User: The target is a putative bacterial pterin-4-alpha-carbinolamine dehydratase: MQTEKYDQAQIQALLVELNQAHSGWHLEEGKITKQFVFADFVTAFGFMSMVALYAEKMDHHPEWFNVYSKVKVQLTTHDVSGISEKDVRLAKHMDACAASLTEA

The starting antibody Fv is: VH: QVQLVQSGAEVKKPGASVKVSCKASGYTFTSFFMHWVRQAPGQGLEWMGRIATRYGNTKYAPRLQDRVTMTRDTSTSTVYMELSSLRSEDTAVYYCARLSTNGPSYWGQGTTVTVSS VL: DVVMTQSPLSLPVTLGQPASISCKSSQSKNPFDVFVSYNWFQQRPGQSPRRLIYEKILRDSGVPDRFSGSGSGTDFTLKISRVEAEDVGVYYCMQDFIDSITFGQGTRLEIK

In silico complex, binder last:
């Protein structure tokens, strides 16, 4: 038993926790969703590149779009048709990457 | 704490130009866009445009693009909005604002520009 | 050009009663709709605007929980569960589409 699906109460509590340090996470179409906005395209692309390394290591990958300075991210765990701890762990890493790119 | 402090009120004649400044503090200036929004007396908010402060890239509202210029000085963390060929309908309060989808919004105190003959 | 249409434009409310303001965007369906963000702003008399709601549903920092947002597609709503005296002011919806911003006309909330 590797991955457990979170129920609605767990998801709401996790969104509160996620949004304490870095705001913007919410549910959209059953997925944990945030739009990141950066200073320019190079920074947005750098963010995606940093996240890609971590995503590959944990074998858990986001659904995301990029246009110019914006990266819209949706996190879900297909194996459980819902949200799991993997989505939360990746979300926290994304927030850390974004913070490092904006706080220099 | 984030602060946006704008230059003082201006009185101008039709046909002149005005340049309003907005000094930012309390955050990494080049990491965020700055927007300009104006409000004519008794009217709603009108977005004028924004500047990406790192390289100075701008995007202007189509209605104003022929008359508005936005610039910034990264050494003083200051943005500027210049509106030319002023008309009486340009009388308004002009706000700078950091409008972010990832965190709180911040607004300057507003700069009143009065255009009268 | 995108037009943001608010309803109603004037909203007299009795203290303690709920209030609801709707907004509709004229945004055309297109491949970049995923990047459209919808927000609500409040402007109290004599003050600069402040954001209340972003991404349709998220309360900004320090916004009381009596304010809530909802919506789907291009239609969205701001609700105040119980209006207080400090809620007097003008409320604006706003669309942000790839750093192009459009405000609604505003809804003036007044206490009856």
């Amino acid at each position: 038993m590797q991955t457990e699906k979170y129920d609605q109460a767990q998801i709401q509590a996790l969104l509160v926790e996620l949004n304490q340090a870095h705001s913007g996470w919410h549910l959209e179409e059953g997925k944990i969703t945030k739009q990141f906005v950066f200073a320019d395209f190079v920074t947005a692309f750098g963010f995606m590149s940093m996240v890609a390394l971590y995503a590959e290591k944990m074998d858990h990958h986001p659904e995301w779009f990029n246009v110019y300075s914006k990266v819209k991210v949706q996190l879900t765990t297909h194996d459980v048709s819902g949200i799991s701890e993997k989505d939360v762990r990746l979300a926290k890493h994304m927030d850390a990457c974004a913070a490092s790119l904006t706080e220099a | 704490q984030v602060q946006l402090v704008q230059s003082g009120a201006e009185v101008k004649k039709p046909g002149a130009s005005v340049k309003v400044s907005c000094k930012a503090s309390g955050y990494t200036f080049t990491s965020f866009f700055m927007h300009w929004v104006r409000q004519a007396p008794g009217q709603g908010l009108e977005w004028m445009g924004r500047i990406a402060t790192r390289y100075g890239n701008t995007k202007y509202a189509p209605r104003l693009q022929d008359r508005v210029t936005m610039t910034r000085d990264t050494s003083t963390s200051t943005v500027y909005m210049e509106l030319s060929s002023l008309r009486s309908e340009d009388t308004a309060v002009y706000y700078c604002a950091r409008l972010s989808t990832n965190g709180p919004s911040y607004w300057g105190q507003g700069t009143t520009v009065t255009v009268s003959s | 050009d995108v037009v943001m249409t608010q309803s109603p434009l004037s909203l007299p409310v009795t203290l303690g009663q709920p209030a609801s303001i709707s907004c509709k965007s004229s945004q055309s369906k297109n491949p970049f709709d995923v990047f459209v963000s919808y927000n609500w702003f409040q402007q109290r008399p004599g003050q600069s605007p402040r954001r209340l709601i972003y991404e349709k549903i998220l309360r900004d920092s320090g916004v009381p929980d009596r304010f809530s947002g909802s919506g789907s597609g291009t239609d969205f709503t701001l609700k105040i569960s119980r209006v207080e005296a400090e809620d007097v002011g003008v409320y604006y919806c706003m669309q942000d589409f790839i750093d192009s911003i459009t405000f609604g006309q505003g809804t003036r909330l007044e206490i009856k």

Where does it sit?

Model: All structures and binding effects here are computed, not measured. Numbering runs sequentially along each chain.

The light chain covers target strand residues H26, Q35, F65 to V67, K70 and K72, with light-chain F35 lying against much of that surface. The heavy chain meets the target around A39, D40, T43, Y68 and T102. Each variant is compared with the reference, the best design so far.

User: Estimate whether light-chain F32Y/V34I improves, impairs or maintains binding.

Model: It likely improves binding and becomes the reference. Light-chain Y32 rests on target V67 as phenylalanine did. Light-chain I34 keeps valine's packing against target F65 and K72 and its backbone hydrogen bond to K72. Light-chain Y54 loses its hold on target G24. The slightly larger side chains may fit more snugly, but the contacts do not explain the gain.

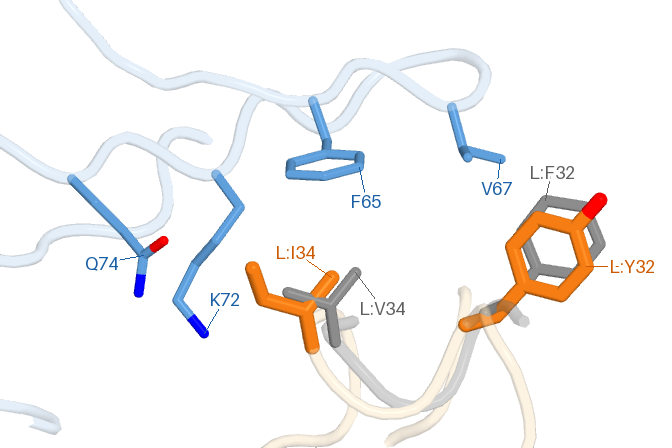
Light-chain F32Y/V34I, with old side chains gray, new ones orange, and target F65, V67, K72 and Q74 blue. The close-ups each come from a single predicted structure, whose polar contacts are dashed; the text follows the consensus of the predictions, so the two can differ.

User: Does heavy-chain N57R leave binding unchanged?

Model: Yes, predicted binding is about the same, so the reference stays. Both asparagine and arginine only graze target Y68 from CDR-H2, and the added charge finds no partner.

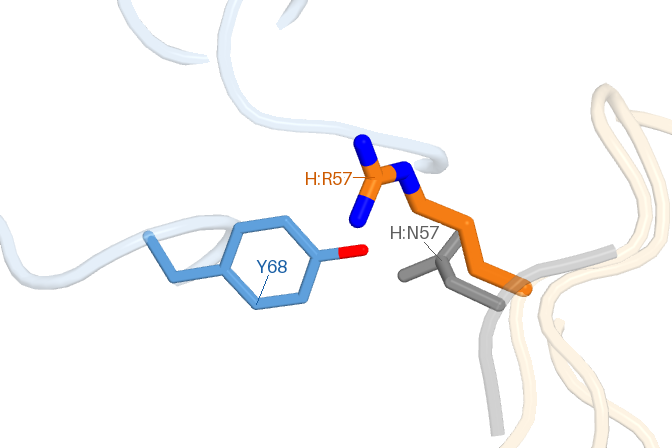
Heavy-chain N57R beside target Y68.

User: Briefly, what is the expected effect of heavy-chain Y55R?

Model: It is expected to enhance binding, and is carried forward. Tyrosine at this CDR-H2 position lies against target D40. Arginine keeps that contact and adds a salt bridge, which plausibly suits the acid better. Heavy-chain R54 gives up its own bridge to D40 and settles against target A39, so the benefit may reflect the whole rearrangement.

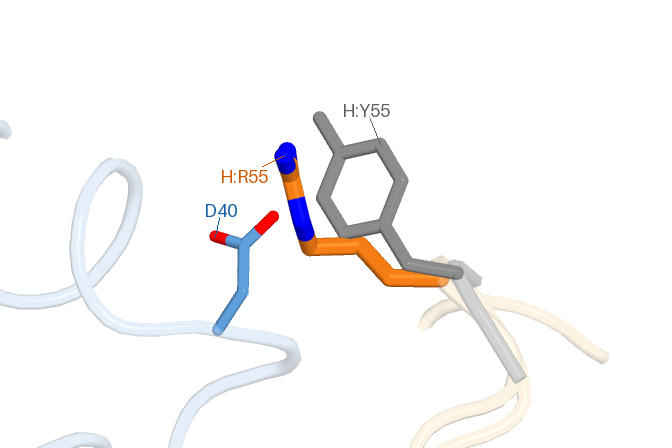
Heavy-chain Y55R beside target D40.

User: Is heavy-chain S31A/A52G a stronger binder than the reference?

Model: No, it is predicted to be far weaker and is dropped. Heavy-chain A31 still touches target T102 but lacks the hydroxyl that bonded to its backbone. Heavy-chain G52 loses a faint contact with target Y68, and the bridge from heavy-chain R55 to target D40 disappears. These polar losses may explain the decline, though neither mutation can be singled out.

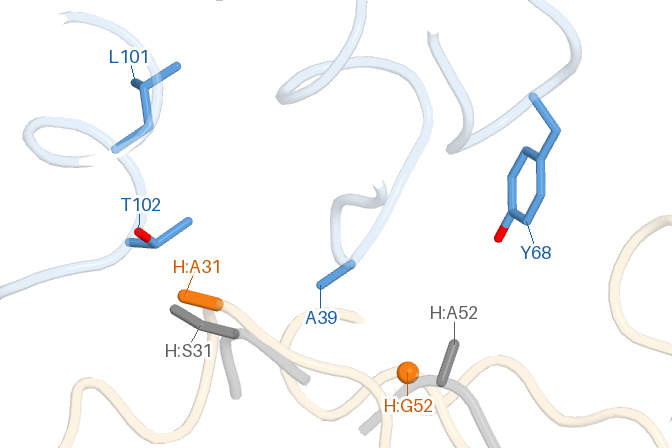
Heavy-chain S31A/A52G with target A39, Y68, L101 and T102.

User: Estimate how heavy-chain G103Y with light-chain F97G affects binding.

Model: It likely improves binding greatly, and both mutations join the reference. In CDR-H3, glycine only brushed target S23, whereas tyrosine lies against target T102 and E103 and hydrogen-bonds to E103. In CDR-L3, phenylalanine had no stable contact, whereas glycine's backbone bonds to target K70. Heavy-chain N102 also shifts from target V37 to K34 and Q35. Added reach in one loop and backbone freedom in the other may both help.

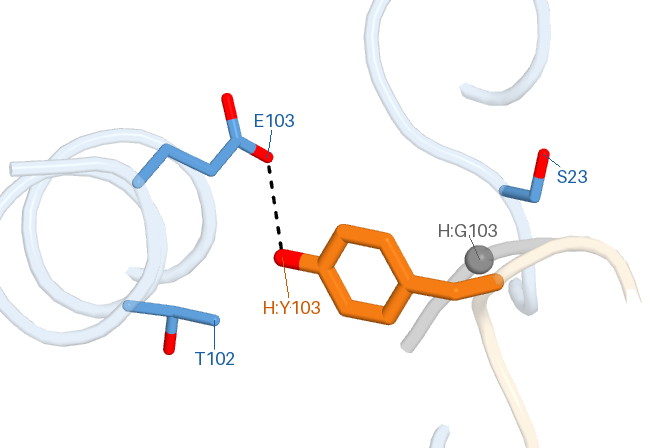
Heavy-chain G103Y with target S23, T102 and E103.

User: Does heavy-chain T30F/R50W leave binding unchanged?

Model: Yes, modelled binding is essentially unchanged, and the reference stands. Heavy-chain position 30 still only skims target A39, while tryptophan loses arginine's marginal contact with target Y68. Neither ring finds a target surface to settle on.

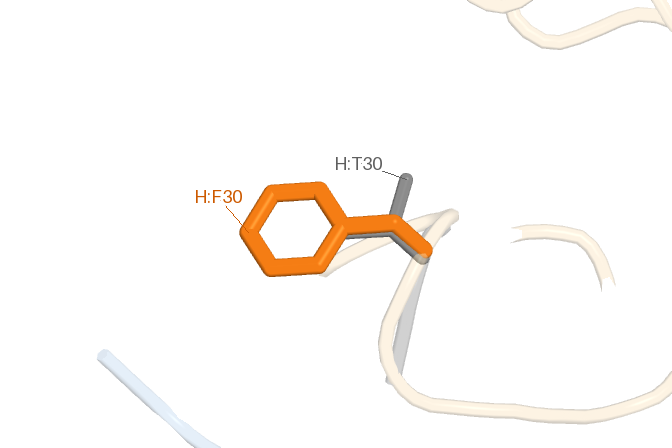
Heavy-chain T30F, with no target residue near enough to draw.

User: What is the expected effect of heavy-chain T30I/R50F?

Model: It is expected to have little effect and is not kept. Isoleucine grazes target A39 as threonine did, and phenylalanine loses the faint touch on target Y68. Both positions appear peripheral.

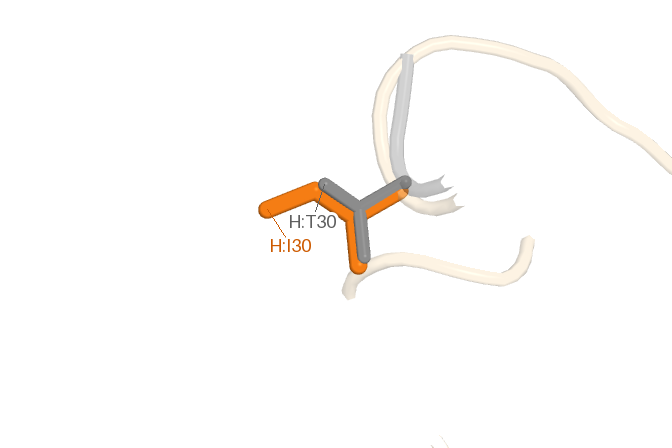
Heavy-chain T30I, with no target residue close enough to show.

User: Is heavy-chain T28Y/A52F stronger than the reference?

Model: No, it is computed to be far weaker, so the reference holds. Glancing contacts become closer packing, with heavy-chain Y28 on target E103 and heavy-chain F52 on target A39. However, heavy-chain R54 leaves A39, and heavy-chain N57 loses its hydrogen bond to target Y68. A ring replacing alanine may crowd CDR-H2, although this pair does not isolate the cause.

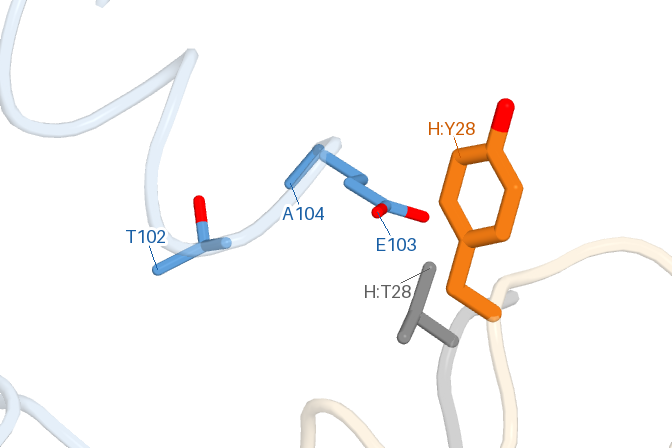
Heavy-chain T28Y with target T102, E103 and A104.

User: Estimate whether heavy-chain Y103Q with light-chain G97L improves, impairs or maintains binding.

Model: It likely impairs binding and is set aside. Glutamine loses tyrosine's contacts with target T102 and E103, and leucine loses glycine's backbone bond to target K70. Heavy-chain S31 and F32 also stop packing against target T102. This suggests that the ring, the glycine or both matter, but again they change together.

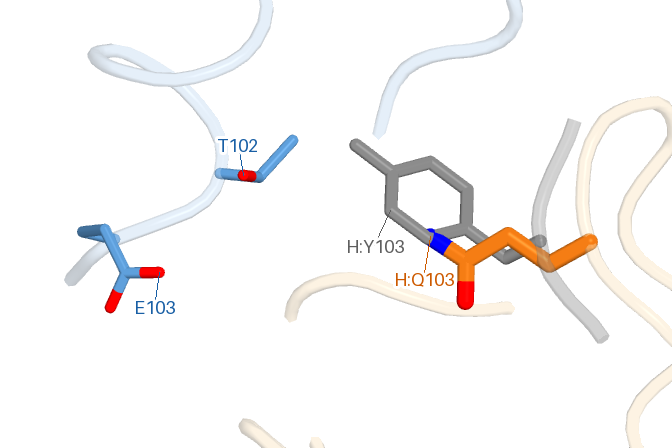
Heavy-chain Y103Q with target T102 and E103.

User: Does heavy-chain T28N/F32P leave binding unchanged?

Model: No, predicted binding falls sharply, and the reference stays. Asparagine, like threonine, only skirts target T102 to A104. Proline loses phenylalanine's packing on target T102, and neighbouring heavy-chain S31 loses both its packing and its hydrogen bond there. Proline restricts the backbone and may reshape CDR-H1, though its effect is not separated from asparagine's.

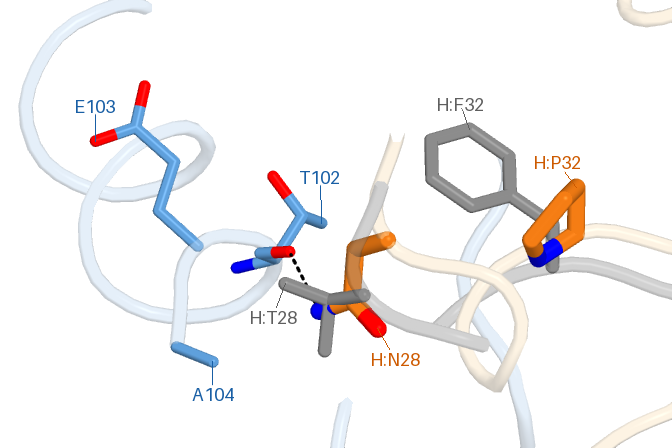
Heavy-chain T28N/F32P with target T102, E103 and A104.

User: In short, what should heavy-chain R54M do to binding?

Model: It is expected to make little difference and is not adopted. Methionine keeps arginine's contact with target A39 but loses the hydrogen bond to target T43, suggesting that this bond is dispensable.

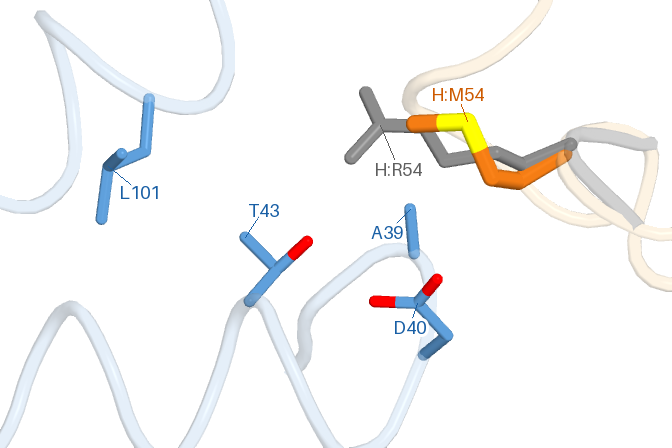
Heavy-chain R54M with target A39, D40, T43 and L101.

User: Is heavy-chain R55Y with light-chain Y38L a stronger binder than the reference?

Model: No, it is predicted to be weaker and is dropped. Tyrosine still touches target D40 but cannot form arginine's salt bridge. Heavy-chain R54 takes over that bridge and leaves target A39, while heavy-chain N57 loses its bond to target Y68. Light-chain position 38 has no stable target contact either way. The result fits the earlier advantage of heavy-chain R55, although leucine could act indirectly.

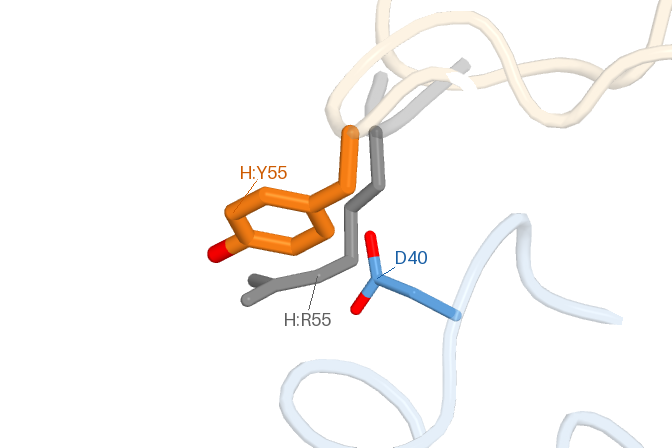
Heavy-chain R55Y beside target D40.

User: Estimate the effect of heavy-chain R54K.

Model: It likely maintains binding, leaving the reference in place. Like methionine, lysine keeps the packing on target A39 without the bond to target T43. A long, flexible side chain may be enough here.

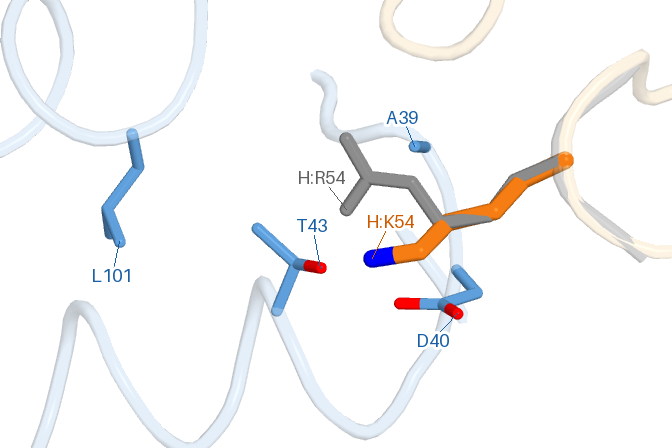
Heavy-chain R54K with target A39, D40, T43 and L101.

User: Does light-chain Y54Q leave binding unchanged?

Model: Yes, computed binding is about level, so tyrosine stays. This framework tyrosine lies against target G24 and bonds to its backbone, while glutamine bonds to target S23 instead. That exchange, with new packing by heavy-chain T101 and N102, may offset the loss.

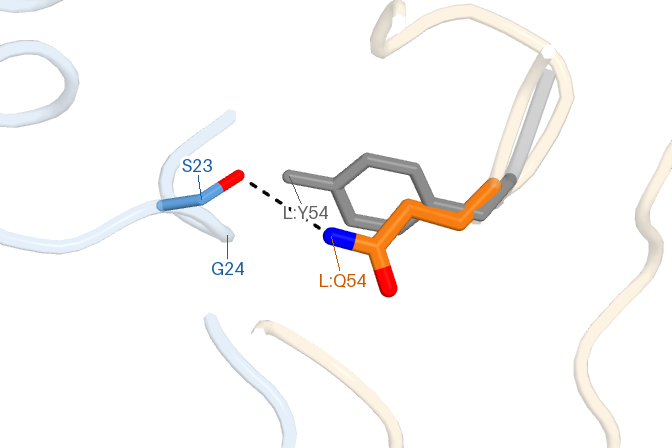
Light-chain Y54Q with target S23 and G24.

User: What is the expected effect of heavy-chain T101V?

Model: No appreciable effect is expected, and the reference is retained. Threonine in CDR-H3 brushes target Q35 and V37. The similarly sized, nonpolar valine sits more closely against V37, apparently to little benefit.

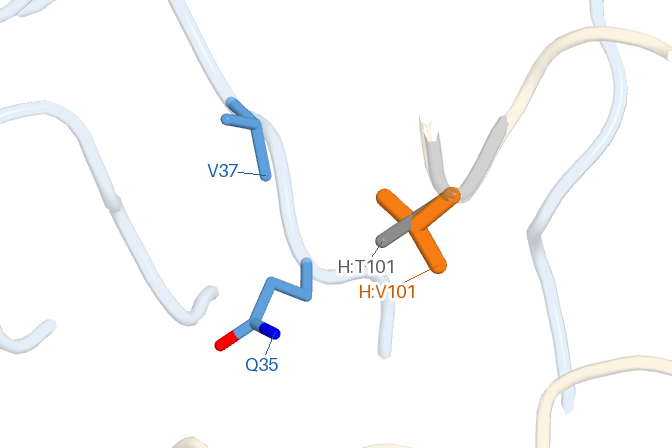
Heavy-chain T101V with target Q35 and V37.

User: Is heavy-chain S31L stronger than the reference?

Model: No, it is modelled as weaker and is not kept. Leucine touches target T102 but loses serine's hydrogen bond to its backbone, as alanine did. Heavy-chain F32, R54 and R55 also lose packing on target T102, A39 and D40, respectively. The missing hydroxyl is a plausible cause, and leucine's bulk may contribute.

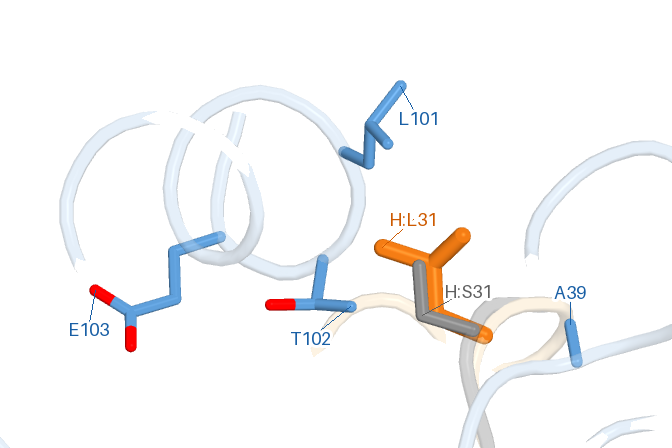
Heavy-chain S31L with target A39, L101, T102 and E103.

User: Which design is best overall?

Model: The variant with heavy-chain Y55R/G103Y and light-chain F32Y/V34I/F97G is predicted to bind far better than the start, and its interface is modelled with confidence.

Its sequence is: VH: QVQLVQSGAEVKKPGASVKVSCKASGYTFTSFFMHWVRQAPGQGLEWMGRIATRRGNTKYAPRLQDRVTMTRDTSTSTVYMELSSLRSEDTAVYYCARLSTNYPSYWGQGTTVTVSS VL: DVVMTQSPLSLPVTLGQPASISCKSSQSKNPYDIFVSYNWFQQRPGQSPRRLIYEKILRDSGVPDRFSGSGSGTDFTLKISRVEAEDVGVYYCMQDGIDSITFGQGTRLEIK

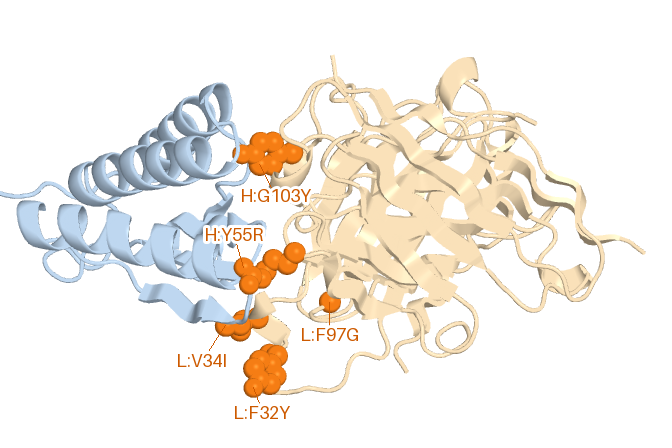
The whole final complex, with the target pale blue, the binder pale orange and side chains that differ from the start as orange spheres.

User: What does this target want from a binder?

Model: On the heavy chain, the predictions favor arginine at 55 opposite target D40. Around target T102 and E103, they favor a small hydrogen-bonding serine at heavy-chain 31 and aromatic rings at heavy-chain 32 and 103, though the evidence for the rings comes from paired mutations.

On the light chain, the favored design covers target F65 to V67 with aromatic and branched side chains: Y32, I34, F35 and I98. Light-chain I34, F35 and G97 add backbone bonds to target K70 or K72, while light-chain E55, I57 and L58 rest against target H26. None of these positions is varied alone.

Heavy-chain 30, 50, 54, 57 and 101 and light-chain 54 tolerate the mutations tried without predicted gain. The predictions argue against removing the hydroxyl of heavy-chain S31 or the charge of heavy-chain R55. With less certainty about individual causes, they also disfavor proline at heavy-chain 32, glycine or phenylalanine in place of heavy-chain A52, and replacing heavy-chain Y103 and light-chain G97 together.